# Substitutions in a minibinder against a bacterial phage-related protein

The target is a phage-related protein from bacteria, or possibly one domain of it. Its site spans several strands and adjoining loops, mixing charged, polar and hydrophobic side chains.

Target sequence: MRFLGDSLQCLREFPEDARHDAGYQLDKVQRGEQPDDFKPMVSVGKGVEELRVTDDSGAYRVIYVARRADAVYVLHAFQKKTQATPKKDIDTAKRRFAQLQRGGK

Starting minibinder, 91 residues: GELKLSENTTVGAEASIEPERDGELHLYLEPSIVRDGVFREESHRIPVENLSFEEMEEIGVKKAREFARKMNVSEEALEMLMRRAFEKLAQ

Structure prediction before any mutation:
Amino acid sequence: MRFLGDSLQCLREFPEDARHDAGYQLDKVQRGEQPDDFKPMVSVGKGVEELRVTDDSGAYRVIYVARRADAVYVLHAFQKKTQATPKKDIDTAKRRFAQLQRGGK
Amino acid sequence: GELKLSENTTVGAEASIEPERDGELHLYLEPSIVRDGVFREESHRIPVENLSFEEMEEIGVKKAREFARKMNVSEEALEMLMRRAFEKLAQ
């Protein structure tokens, strides 16, 4: 599993329960399984999905690429605070996906 | 869409249809609430094979009603928001 930009640090900053749940679900993705709660993110790119984790403190999201043969790539991790995902978070994921497609420049 | 119910409570609902990895279309139903600054959302994934648009909408309205009951907020508000989400989806 590989983490682009500051995505690993963002994931580590999730509250303990959300971090553990996200880790468990990402391990499933690494084994080629679907997480329990996810959504395709075709607007970000082909094979991009959003992992959805909820606990008492809120809703947390991890955007990742599941369809690369060499690894699962985590593009972004954040706490969702509104119904609509903020443009900044979508744009971050899009930018990192583009960087990945160019060989991680 | 969203609807502010009080100073500290906003409810929302979204619906979308997306292809999953195998190309099969799924309906995603996402009723939500922000209460005292905390965002909560349910996510329901339903295969759309053999469902009419009207059947999908009624499933969505049912999920919105159940979410509203769980959160102890207006069922009518969540039902209305889900119907609006299906109006947008139909466009």

Every structure and effect on binding described here comes from computation, not experiment. Each trial alters the working design, the best binder so far, and is compared with it.

## Trial 1: F39Y + S43F

Against the target, the F39Y + S43F form is predicted to perform better than the starting design. Binder Y39 lies against target A59 and K80 through Q83, as the phenylalanine did. Binder position 43 trades hydrogen bonds to target D37 and R52 for packing against D37, F38, K39 and R52. This broader contact may outweigh the loss of binder E41's salt bridge to target K80, though neither substitution is tested alone. Both are carried forward.

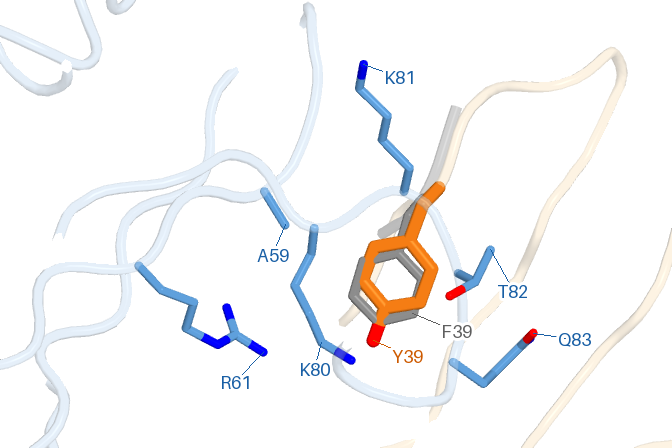
Binder F39Y, old side chain gray and new orange, with target A59, R61 and K80 through Q83 in blue. Throughout, dashed lines are the polar contacts of just the one model drawn; only those that persist from model to model count as bonds in the text.

## Trial 2: V34I + Y39Q

The predicted effect of V34I + Y39Q is strongly unfavorable for binding. Binder V34 only grazes target K81 through Q83, whereas binder Y39 rests against that loop. Losing the aromatic ring is a plausible cause, but the variant cannot be placed reliably, so its contacts are unknown. The pair is dropped.

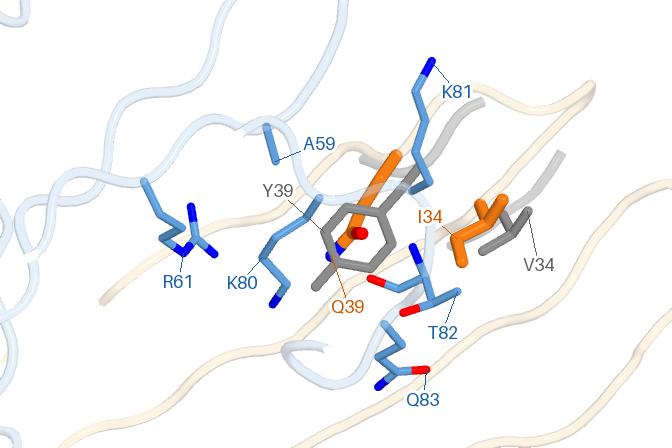
Binder V34I + Y39Q with target A59, R61 and K80 through Q83.

## Trial 3: S16W + Y28W

With S16W + Y28W, predicted binding weakens sharply. In the working design, binder S16 hydrogen-bonds to target K39, and binder Y28 covers target K39 and P40. Two tryptophans may crowd this patch, although no dependable complex emerges to show it. Neither is kept.

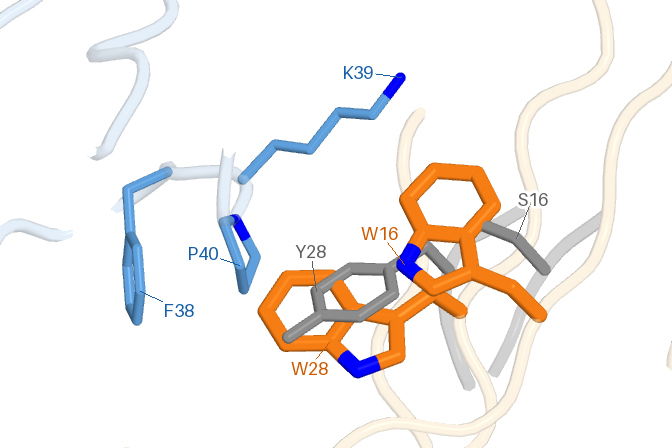
Binder S16W + Y28W with target F38, K39 and P40.

## Trial 4: V11S + R45L

The V11S + R45L form is predicted to perform far worse than the working design and is discarded. Binder V11 hardly reaches target Q83, while binder R45 lies against target F38. The variant's placement is uncertain. Leucine may fail to replace arginine's long reach, or serine may support the binder's second strand less well than valine.

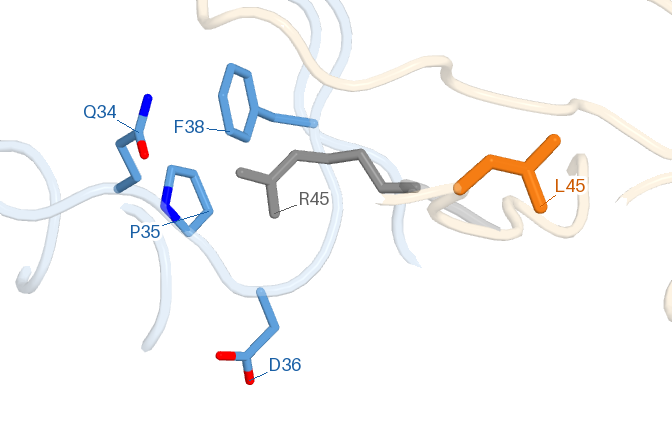
Binder R45L, superimposed on the earlier design's pose, with target Q34, P35, D36 and F38.

## Trial 5: E18M + Y39D

For E18M + Y39D, the computed effect on binding is highly unfavorable. Binder E18 only brushes target P40 and V42, whereas Y39D replaces a broadly packed ring with a short, charged group. No credible bound arrangement results, and the pair is dropped. A second setback involving binder Y39 suggests that its ring matters, without isolating it.

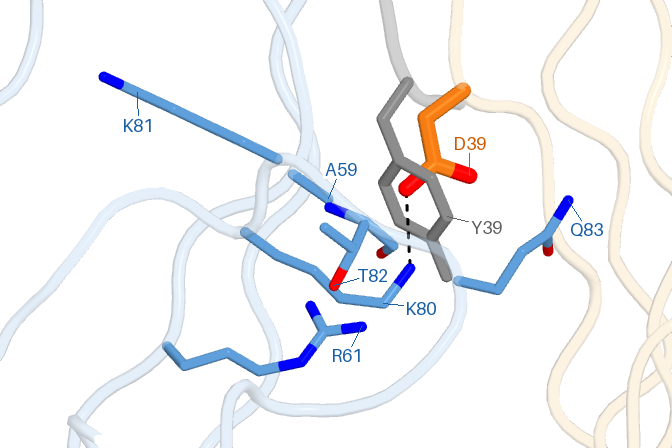
Binder Y39D with target A59, R61 and K80 through Q83.

## Trial 6: Y28V + E41K

With Y28V + E41K, modelled binding falls steeply. Binder E41 touches target A59 and forms a salt bridge with target R61, which lysine would be expected to repel. Y28V also removes the ring over target K39 and P40. Either could explain why the variant has no clear placement, and the working design stands.

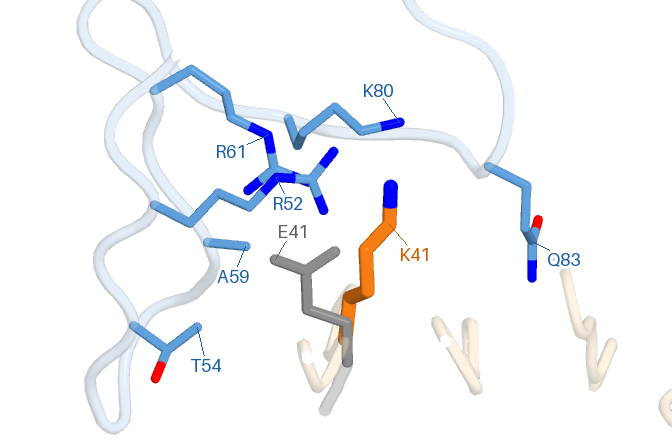
Binder E41K, overlaid on the earlier design's pose, with target R52, T54, A59, R61, K80 and Q83.

## Trial 7: G12A + P19A

Against the target, the G12A + P19A form is predicted to outperform the working design. Binder A12 packs against target Q83, which glycine scarcely reached. Binder position 19 remains marginal to target P40, and binder R45 gains a hydrogen bond to target Q34. Glycine and proline both tend to disfavor regular strands, so the alanines may also steady the second strand. Both join the working design.

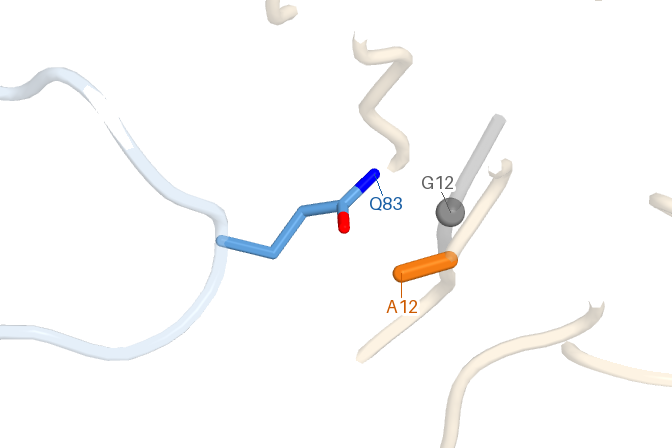
Binder G12A with target Q83.

## Trial 8: E18D + R45N

The modelled effect of E18D + R45N is very unfavorable for binding. Binder D18 keeps the contact with target P40, but binder N45 loses both the hydrogen bond to target Q34 and the packing against F38. Asparagine is probably too short to reach them. Binder R21 and Y28 also lose contact with target A66 and K39, respectively. The pair is discarded.

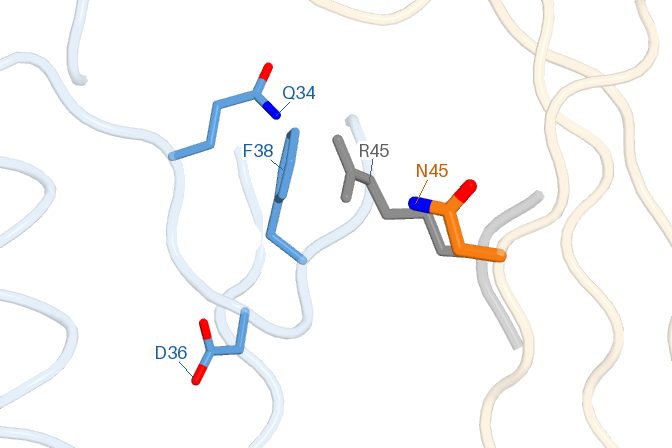
Binder R45N with target Q34, D36 and F38.

## Trial 9: S32I + F43V

With S32I + F43V, binding is predicted to weaken greatly. Binder I32 sits more closely against target Q83 than serine did, but binder V43 retains only target R52, giving up D37, F38 and K39. Binder T10 and Y39 also lose their contacts with target Q83. The smaller side chain at 43, disturbance around Q83, or both may be responsible. Neither substitution is kept.

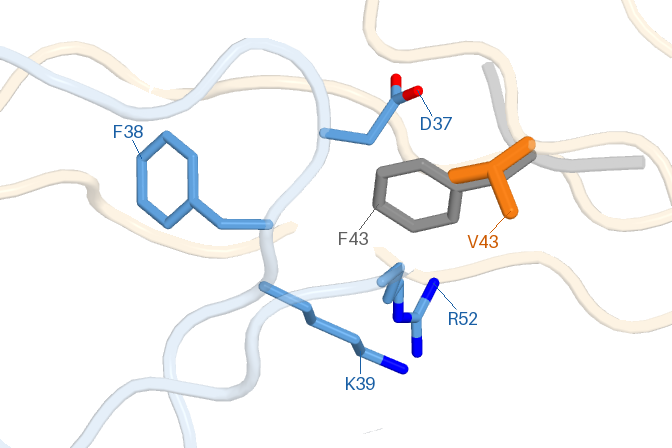
Binder F43V with target D37, F38, K39 and R52.

## Trial 10: S32Y + R45I

The S32Y + R45I form performs far worse than the working design in the prediction and is set aside. An isoleucine side chain cannot make binder R45's hydrogen bond to target Q34, and tyrosine adds bulk where binder S32 just grazes target Q83. These explanations are tentative because the variant's position on the target is unresolved.

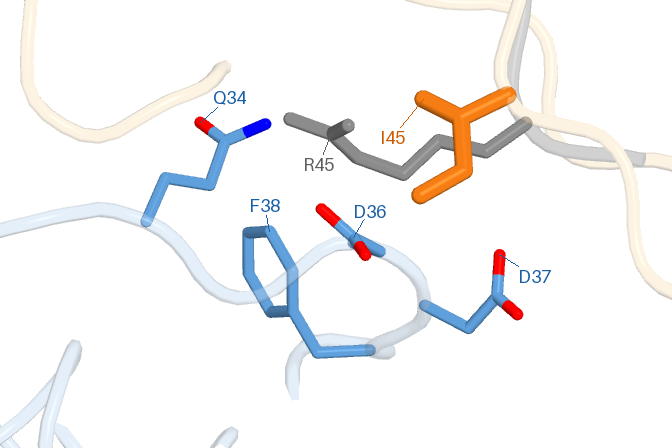
Binder R45I with target Q34, D36, D37 and F38.

## Trial 11: S16A + F43Y

S16A + F43Y has a strongly unfavorable predicted effect on binding. Binder A16 loses serine's hydrogen bond to target K39. Binder Y43 gains a hydrogen bond to the backbone of target F38 but stops packing against K39. Binder E30 also loses its salt bridge to K39 while gaining one to target R61, and binder R21 approaches the like-charged target R67. The loosened hold on target K39 is a likely contributor, and the pair is dropped.

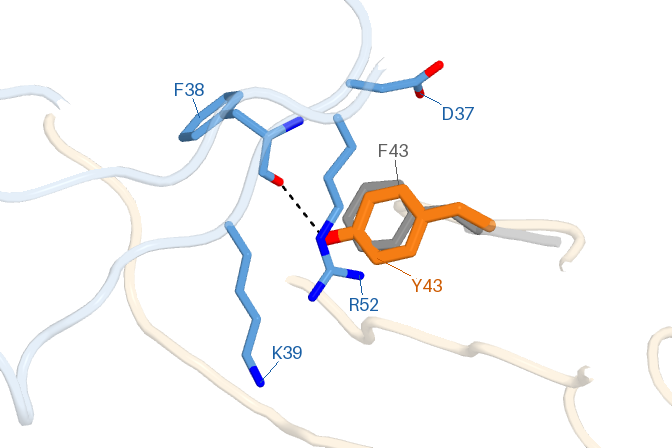
Binder F43Y with target D37, F38, K39 and R52.

## Trial 12: S16D + Y28L

With S16D + Y28L, computed binding is much weaker. Both substitutions alter binder residues that contact target K39. Aspartate might in principle pair with that lysine, but no trustworthy complex forms. Losing the ring over target K39 and P40 may be costly, as may adding charge to an already acidic binder face. The working design is unchanged.

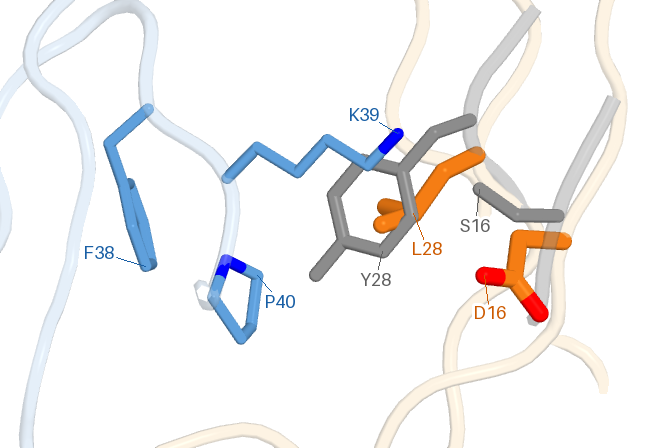
Binder S16D + Y28L with target F38, K39 and P40.

## Trial 13: Y28W + E41K

Against the target, the Y28W + E41K form is predicted to fare far worse than the working design. It enlarges the ring beside target K39 and P40 and reverses the charge facing target R61, leaving no reliable bound structure. Each substitution has already fared poorly with another partner, but neither has been isolated. Both are discarded.

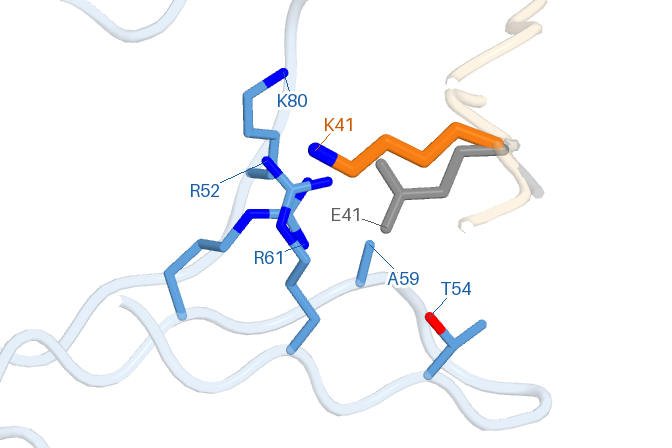
Binder E41K, laid over the earlier design's pose, with target R52, T54, A59, R61 and K80.

## Trial 14: E2I + R21L + V34L

The predicted effect of E2I + R21L + V34L is strongly favorable for binding. Binder I2 packs against target Q83, which glutamate only brushed, and binder position 34 shifts from target Q83 to T82. Binder L21 gives up arginine's salt bridge to target E49 and contact with A66, settling against G47 and R67.

Nonpolar packing may suit these spots, and leucine avoids a positive charge near target R67. The credit cannot be divided among the three, and all are carried forward.

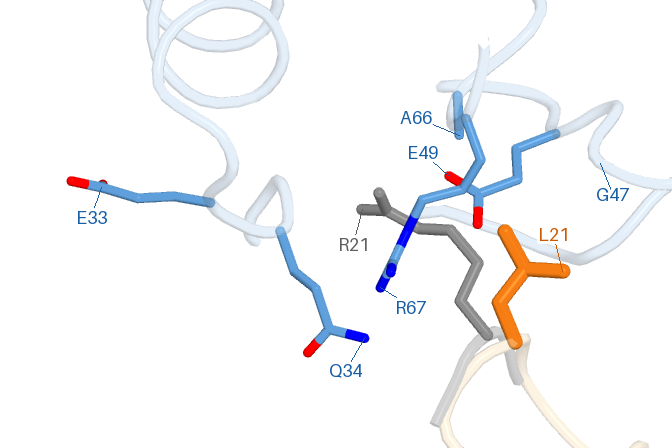
Binder R21L with target E33, Q34, G47, E49, A66 and R67.

## Trial 15: I2G + R45V

With I2G + R45V, predicted binding drops substantially. Neither new residue holds a stable contact: binder position 2 lets go of target Q83, and position 45 of target Q34 and F38. Binder E20 also loses its hydrogen bond to target Q34. A new hydrogen bond from binder Y39 to target K80 apparently cannot compensate, and the pair is dropped.

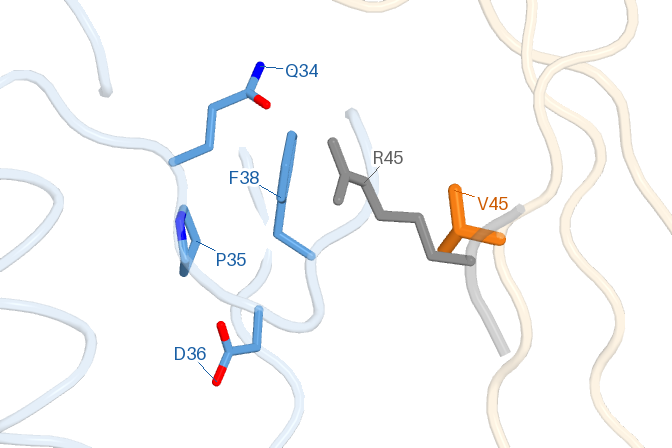
Binder R45V with target Q34, P35, D36 and F38.

## Trial 16: E18D + R40K

The E18D + R40K form is predicted to perform about on a par with the working design, which stays in place. Binder D18 still rests against target P40, while binder K40 loses arginine's hydrogen bond to the backbone of target D56. That bond seems dispensable, unless the two substitutions offset each other. The apparent tolerance of E18D also points to R45N as the likelier cause in trial 8.

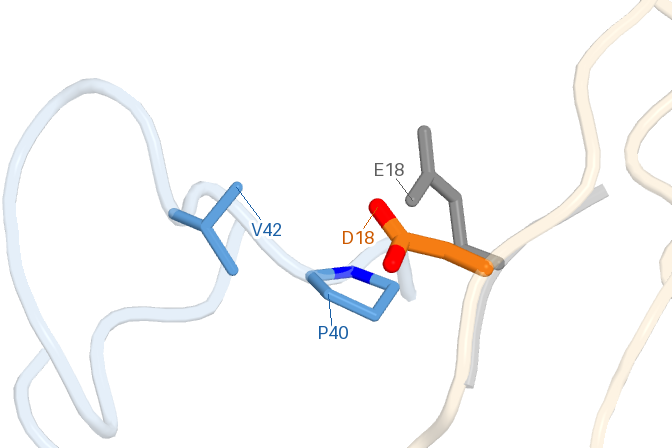
Binder E18D with target P40 and V42.

## Final design: E2I + G12A + P19A + R21L + V34L + F39Y + S43F

The best design comes from trial 14 and includes the substitutions from trials 1 and 7. It is predicted to bind far better than the starting design, with a confidently modelled interface.

Final sequence: GILKLSENTTVAAEASIEAELDGELHLYLEPSILRDGVYREEFHRIPVENLSFEEMEEIGVKKAREFARKMNVSEEALEMLMRRAFEKLAQ

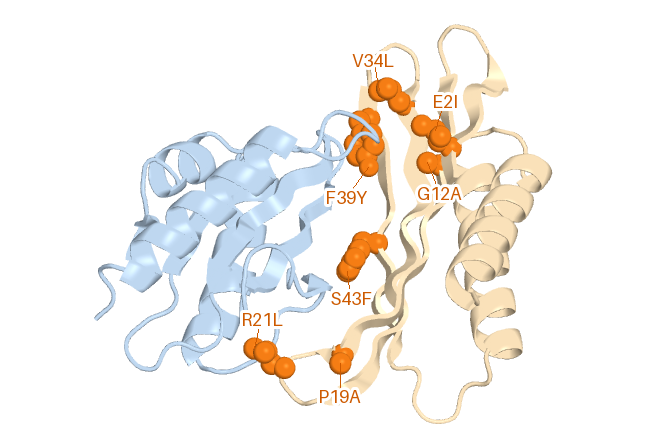
The whole final complex, target pale blue and binder pale orange, with side chains that differ from the start as orange spheres.

## What this target wants from a binder

The predictions favor a binder sheet with aromatic side chains in three places: Y39 against target A59 and the K80–Q83 loop, F43 across target D37–K39 and R52, and Y28 over target K39 and P40. Polar partners surround these rings. Binder S16 hydrogen-bonds to target K39, binder E30 pairs with target K39 and R52, and binder E41 pairs with target R61. The long binder R45 reaches target Q34 and F38.

They also favor nonpolar packing, with binder I2, A12 and L34 along target T82 and Q83, and binder L21 against target G47 and R67. Conservative changes at binder positions 18 and 40 appear tolerated.

On the binder, the predictions argue against removing the rings at 28, 39 or 43, reversing the charge at 41, shortening R45, replacing S16 or adding bulk at 32. Even the aromatic swaps Y28W and F43Y occur only in much poorer variants. Because every trial combines substitutions, these preferences for individual positions remain inferences.